Interviewer: What is the target?

Designer: A bacterial protein of the Dabb family, or possibly one domain of it.

Interviewer: The target's sequence is: MIKHIVFFKLSEDGMNQKDEIVNKLNNLKNEIDFIVDLEVGLNFAQEDRACDISLIVILNSKEDLEAYAVHDKHIPVVQFIKQYATESKVVDYEVK

The starting design, a 94-residue minibinder, is: NNNLSPGERKANQAIGRKHYRKMMKEVQKELKELKKVYKKDPEKAENLLRDFILRMSKRAARVEKKYGAPQSEFGRRLYKEIKKNLPELAEKLR

Predicted starting complex, target first:
Amino acid sequence: MIKHIVFFKLSEDGMNQKDEIVNKLNNLKNEIDFIVDLEVGLNFAQEDRACDISLIVILNSKEDLEAYAVHDKHIPVVQFIKQYATESKVVDYEVK
Amino acid sequence: NNNLSPGERKANQAIGRKHYRKMMKEVQKELKELKKVYKKDPEKAENLLRDFILRMSKRAARVEKKYGAPQSEFGRRLYKEIKKNLPELAEKLR
């Protein structure tokens, strides 16, 4: 079992779209049947080091992460976020 | 589809996997061309790759719906071929 964790920083235009970004990310849980669990968070702290959105995706395997990356429901969401994200950082790790 | 026997489901899945094998030939051809584009214009190659992935992944979803062959089997092979041919772009897909 693995966790795929992404932090996004948004542009000013992206902050106006944060609720739609959250909705699109949340919908992935219902649209991709091998996602074990998914959580999306909006940052509430106003700090220079803070990111704006967190995504946590739980998958059974590294192979499922590969299938997730190219899934037809995932690609349009990535394209949408790419218009508004100035930075993204990723941590992938195994959970026992 | 839920009315199929186990033998009928297995036969249908075999048809779907045959479609995936044909699609992987298209993937290999496209990635060869995208490697050439990448050398000249990496941003153009990224855009073309994302469009290609979306088209192929939508086809895989239709194959899964019709024949029951899991699209994740195709997706894993697609990702591995992308990583082999265009590793810098593969990193951006996740």

Where does it sit?

Designer: Mainly on a helical stretch of the target, from Glu63 to Lys82, with nearby strand and loop residues at the edges. Every structure and binding effect here is computed, not measured. Each design makes one substitution in the incumbent, the best binder so far, and is compared with it.

Interviewer: Is the predicted effect of Ser72Tyr on affinity positive, negative, or null?

Designer: Negative. The binder's Ser72, in helix 3, rests against target Phe34, and tyrosine does too. The aromatic ring finds no additional partner, and the contacts don't show why it does worse.

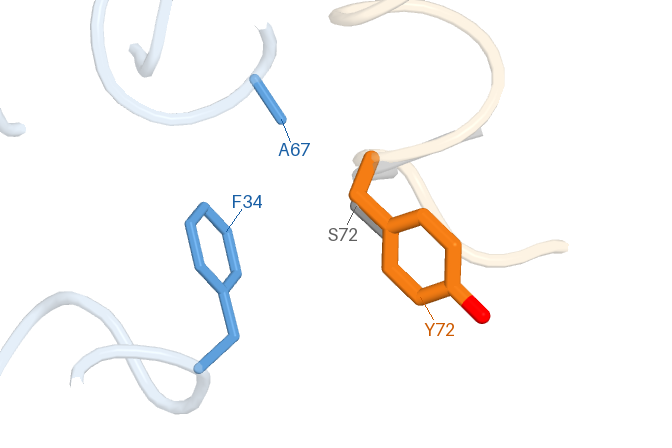
Ser72Tyr beside target Phe34 and Ala67, with the old side chain gray, the new one orange and target residues blue. Only one of the repeated predictions is pictured each time, with dashes for its possible hydrogen bonds; the text goes by what most predictions agree on, which may be fewer bonds.

Interviewer: Would Lys58Glu be a gain or a loss?

Designer: Neither, in the prediction. Lysine and glutamate both only graze target Asp72 from helix 2, probably too lightly for the charge reversal to matter.

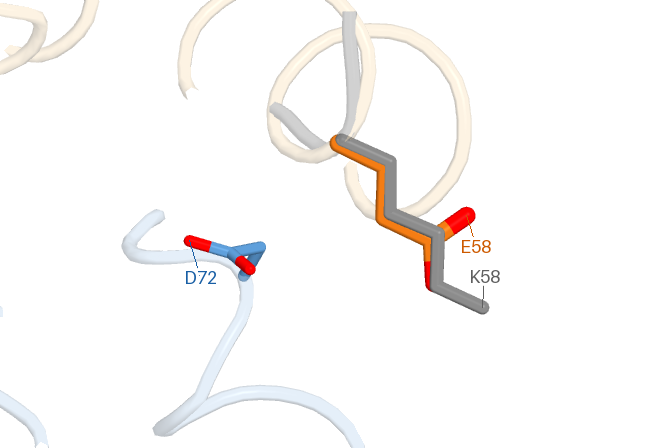
Lys58Glu near target Asp72.

Interviewer: How does Ile53Lys change binding?

Designer: It is predicted to erode it severely. Ile53, in helix 2, packs against target Val70 and Ile75. With lysine there is no reliable pose to inspect, but burying a charge against that hydrophobic pair is likely to be costly.

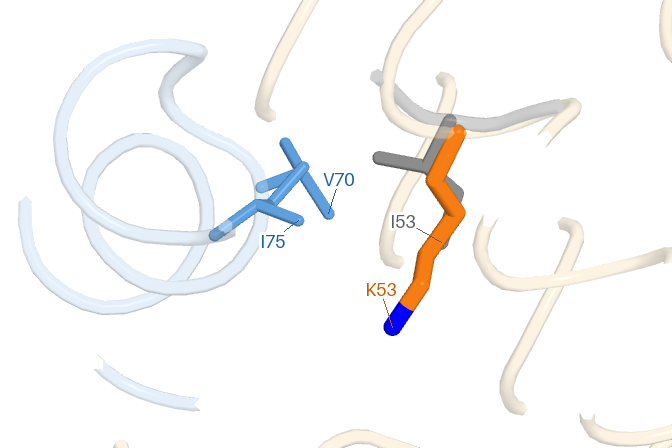
Ile53Lys with target Val70 and Ile75.

Interviewer: Will the target be bound less tightly after Gly75Ala?

Designer: Yes, less tightly, as modelled. Gly75, in helix 3, brushes target Glu66, Ala67 and Val70. The added methyl presses on Ala67, while binder Gln71 loses target His71 and binder Ser72 loses target Phe34. I infer that even a methyl holds the helix away.

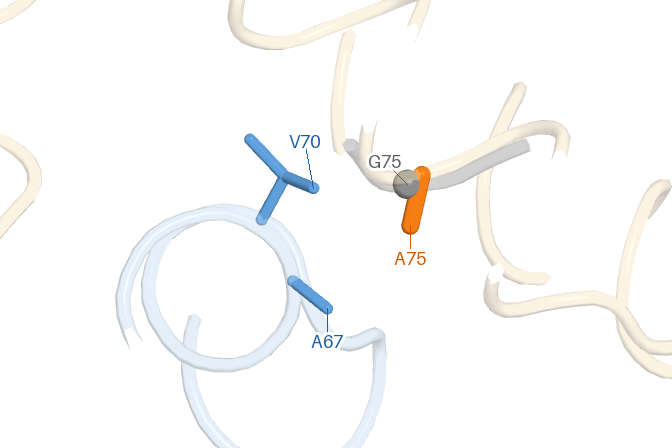
Gly75Ala with target Ala67 and Val70.

Interviewer: Does Leu54Phe hurt binding?

Designer: No, it's predicted to be essentially neutral. From helix 2, phenylalanine covers the same target residues as leucine: Asp72, Ile75 and Pro76. The ring apparently fits but adds nothing.

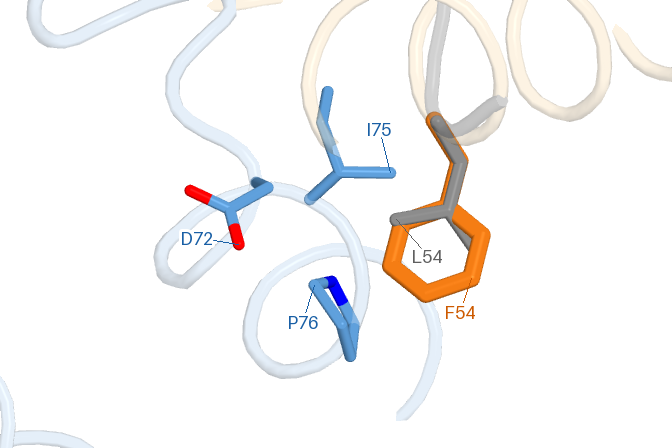
Leu54Phe with target Asp72, Ile75 and Pro76.

Interviewer: Does Lys80Arg improve affinity?

Designer: No, predicted affinity is steady. Either positive side chain reaches from helix 3 to lie against target Glu66 and form a salt bridge with it.

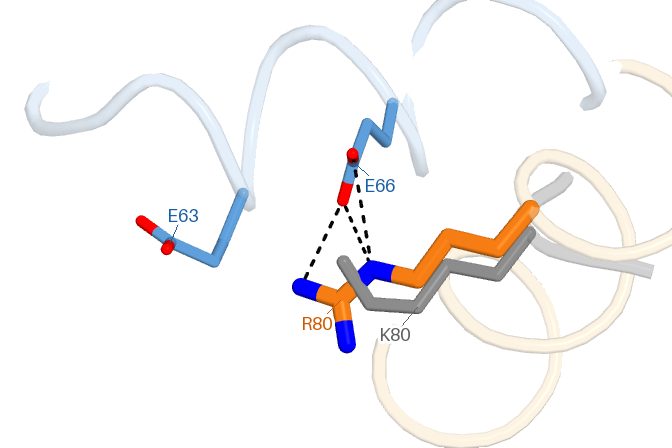
Lys80Arg near target Glu63 and Glu66.

Interviewer: Is the effect of Leu93Ala positive, negative, or null?

Designer: Negative, by prediction. Leu93, in helix 4, lightly touches target Ala69, Val70, His74, Ile75 and Val78. Alanine no longer reaches Val70 or Ile75. The binder also loses Lys80's salt bridge and Arg94's backbone hydrogen bond to target His4, so leucine may help seat this end of the chain.

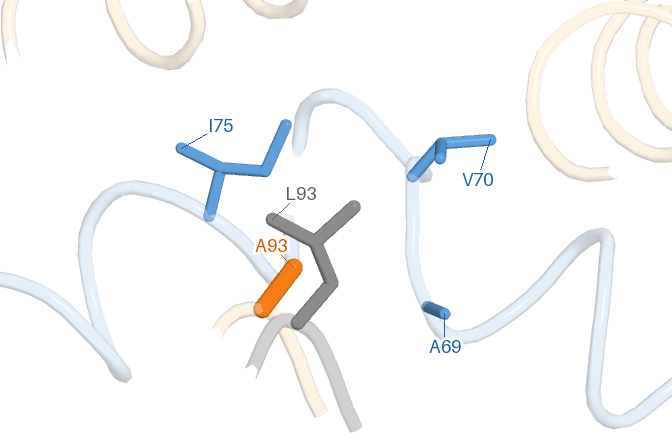
Leu93Ala with target Ala69, Val70 and Ile75.

Interviewer: Is Arg76Asn a gain or a loss?

Designer: Neither one is predicted. Arg76, in helix 3, leans on target Glu63. Asparagine keeps that contact and adds a hydrogen bond to target Glu66, which may be worth little when water can do the same job.

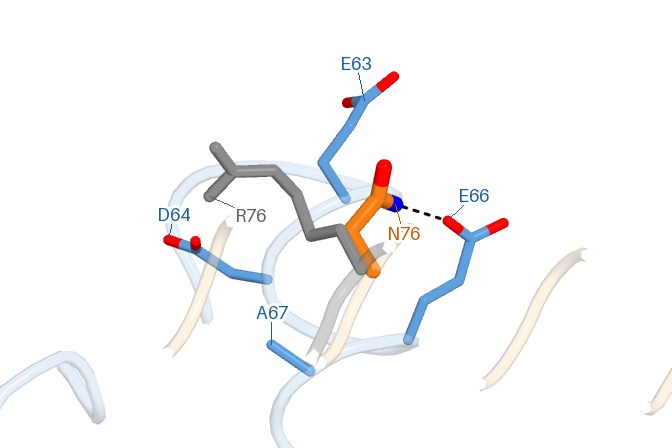
Arg76Asn with target Glu63, Asp64, Glu66 and Ala67.

Interviewer: What does Glu64Gln do to binding?

Designer: It boosts predicted binding. Glu64, in helix 2, puts a negative charge near target Asp33. Neutral glutamine just skims it, and binder Gln71 gains hydrogen bonds to target His71 and Asp72. Relieved repulsion plausibly helps, though several earlier designs lose that close approach without benefit, so the new bonds may matter too. This becomes the incumbent.

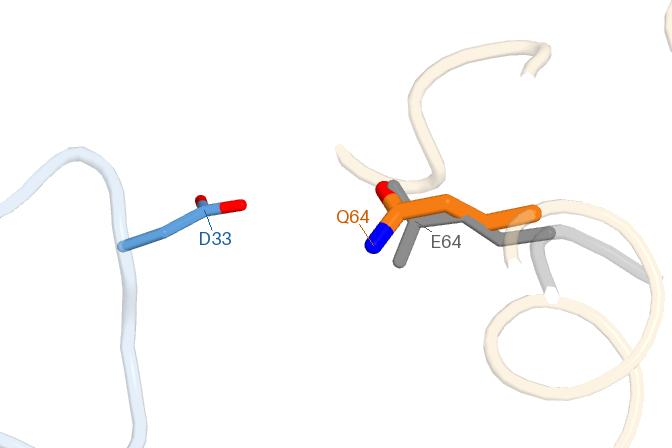
Glu64Gln near target Asp33.

Interviewer: Will the target be held less tightly after Gly75Pro?

Designer: Yes, far less tightly, the prediction says. Where glycine only brushes the target, proline pushes against its Ala67, and binder Gln71 loses its packing and both hydrogen bonds. Proline adds bulk and lacks the amide hydrogen a helix needs, so it may also distort helix 3.

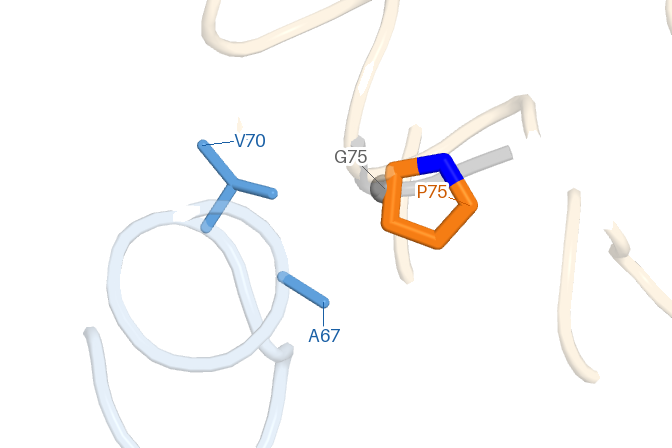
Gly75Pro with target Ala67 and Val70.

Interviewer: Does Gly75Arg hurt binding?

Designer: Yes, predicted binding suffers badly. Arginine packs against target Ala67, Val70 and His71, hydrogen-bonds to His71 and forms a salt bridge with Asp72. Yet binder Gln71 again loses its hold on those last two. All three replacements displace Gln71, suggesting that glycine's lack of a side chain is what lets the helix sit close.

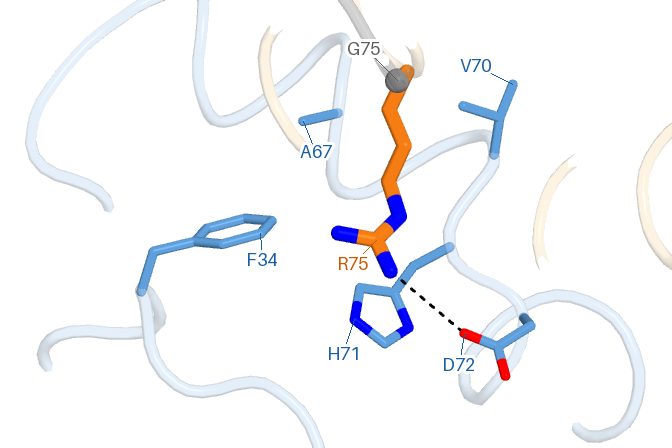
Gly75Arg with target Phe34, Ala67, Val70, His71 and Asp72.

Interviewer: Does Ala61Ser raise affinity?

Designer: No, computed affinity holds steady. This helix 2 position is at the fringe of target Asp72 with either residue, and the hydroxyl makes no new bond to the target.

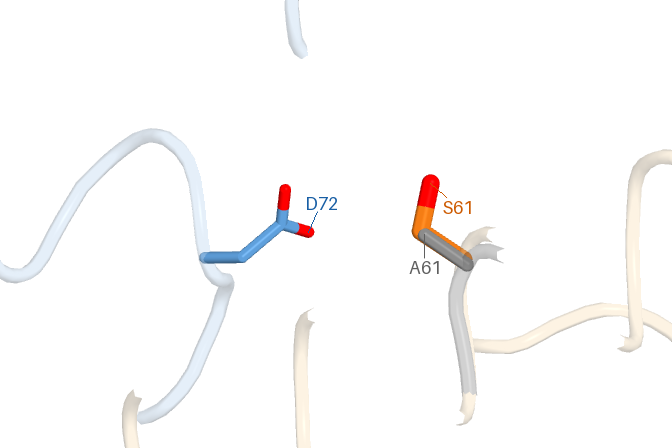
Ala61Ser near target Asp72.

Interviewer: Is the effect of Arg50Tyr positive, negative, or null?

Designer: Positive, as predicted affinity goes. Arg50, in helix 2, packs against and hydrogen-bonds to target Gln79, but brings its positive charge near target Lys82. Tyrosine gives up that bond and lies across target Val78 and Gln79. Lys82 now gains a salt bridge with binder Glu43, packing with Glu46 and a hydrogen bond with Asn47. Removing the competing charge probably lets it settle among them. This is the new incumbent, with Gln64 retained.

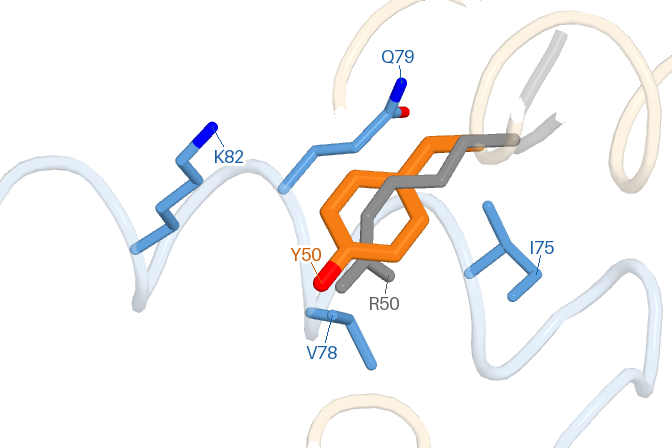
Arg50Tyr with target Ile75, Val78, Gln79 and Lys82.

Interviewer: Would Arg94Lys be a gain or a loss?

Designer: Neither, as modelled. Lysine at the binder's tail keeps the salt bridge to target Asp92 and the packing on Leu65. It drops the contact with target Ala69 and the backbone hydrogen bond to His4, which seem dispensable here.

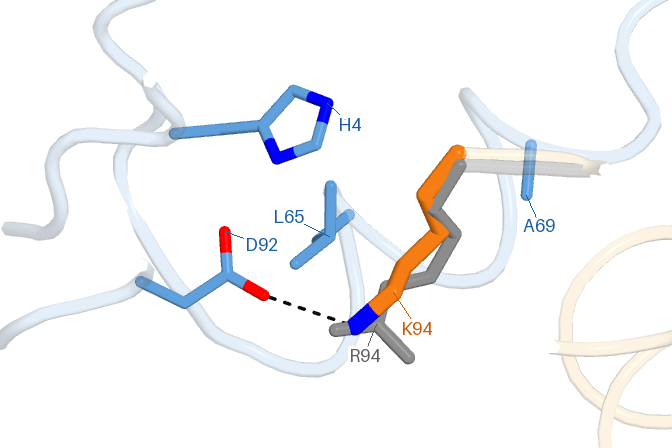
Arg94Lys with target His4, Leu65, Ala69 and Asp92.

Interviewer: How does Ile53Val change binding?

Designer: It leaves predicted binding as is. Valine is a carbon shorter but still meets target Val70 and Ile75. Taken with the lysine result, this suggests that hydrophobic character matters more than exact length.

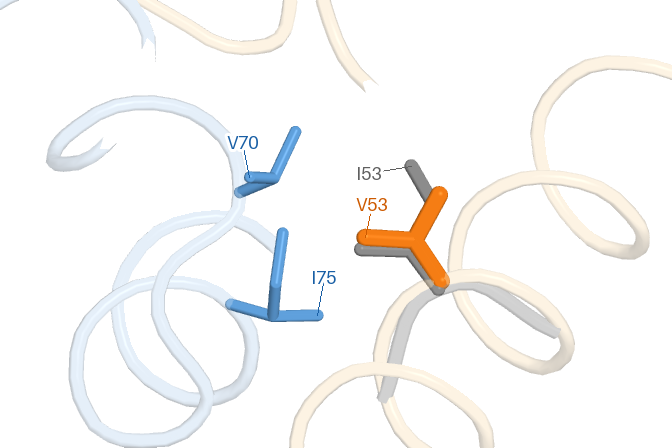
Ile53Val with target Val70 and Ile75.

Interviewer: Is the target bound less tightly after Glu43Leu?

Designer: No, about equally tightly in the prediction. Leucine gives up this helix 2 position's salt bridge and scarcely reaches target Lys82. Binder Glu46 still pairs with that lysine, which may make a second acid redundant.

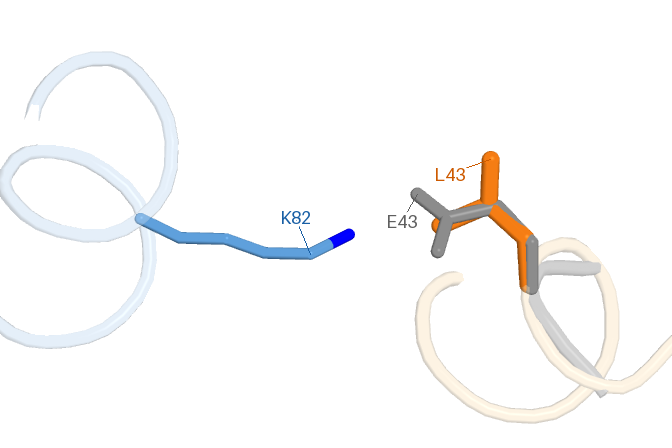
Glu43Leu near target Lys82.

Interviewer: Does Arg76Glu hurt?

Designer: No, its computed effect is essentially neutral. Glutamate rests on target Glu63 as arginine does, although it brings a like charge near target Glu66. Positive, neutral and negative residues all fare alike here, perhaps because solvent screens the position.

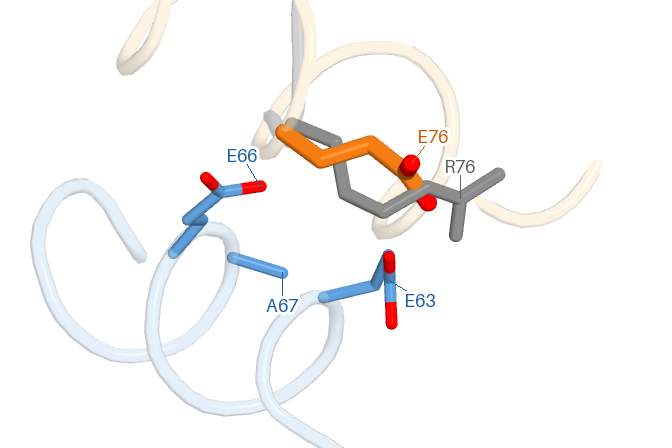
Arg76Glu with target Glu63, Glu66 and Ala67.

Interviewer: Does Leu54Ile improve affinity?

Designer: No, predicted affinity drops. Isoleucine keeps target Ile75 and Pro76 but loses Asp72. Binder Ser57 shifts its hydrogen bonding from target Val70's backbone to Asp72, and Tyr50 picks up target Ile75. Meanwhile binder Asp51 loses its bond to target Gln79, and Gln71 its packing on target His71. Branching next to the backbone, which leucine and phenylalanine both lack, may shift helix 2.

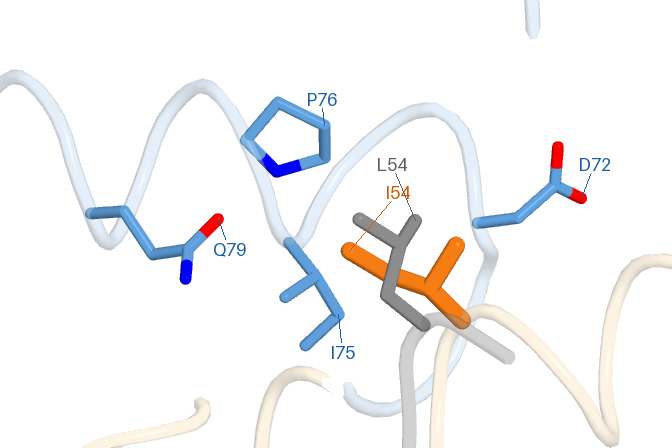
Leu54Ile with target Asp72, Ile75, Pro76 and Gln79.

Interviewer: Is the effect of Leu78Arg positive, negative, or null?

Designer: Strongly negative, by prediction. Leu78, in helix 3, packs against target Val70. Arginine still reaches it, but probably pays for placing a charge in hydrophobic surroundings. Binder Arg76 gains contact with target Glu66, while Gln71 loses its packing on target His71 and its bond to Asp72.

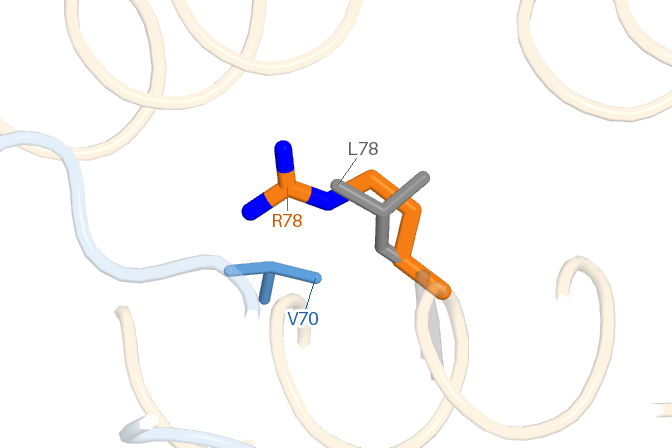
Leu78Arg with target Val70.

Interviewer: Which design is best overall?

Designer: The one carrying Glu64Gln and Arg50Tyr. It is predicted to bind far better than the starting design, with a confidently modelled interface.

Its sequence is: NNNLSPGERKANQAIGRKHYRKMMKEVQKELKELKKVYKKDPEKAENLLYDFILRMSKRAARVQKKYGAPQSEFGRRLYKEIKKNLPELAEKLR

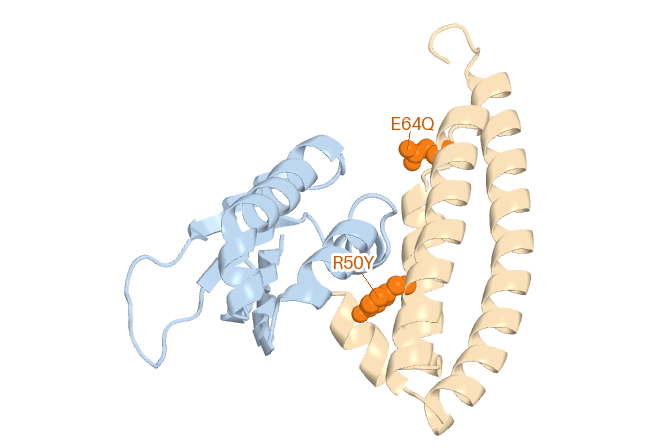
The whole final complex, with the target pale blue, the binder pale orange and the side chains that differ from the start as orange spheres.

Interviewer: What does this target want from a binder?

Designer: The predictions favor a hydrophobic center over target Val70 and Ile75: isoleucine or valine at binder position 53, leucine or phenylalanine at 54, and leucine at 78, supported by Leu93. Binder Tyr79 also covers Val70, though no design tests it. They favor glycine at 75, apparently so that binder Gln71 can reach target His71 and Asp72.

Around that center, they favor removing like charges, with binder Gln64 near target Asp33 and binder Tyr50 near target Lys82. Either lysine or arginine serves at binder positions 80 and 94, facing target Glu66 and Asp92, while positions 43, 58, 61 and 76 tolerate the changes tried.

They disfavor a positive charge at binder position 53 or 78, added bulk at 75, isoleucine at 54, tyrosine at 72 and trimming 93 to alanine. Extra contacts are not expected to help when they displace those already holding the helices in place.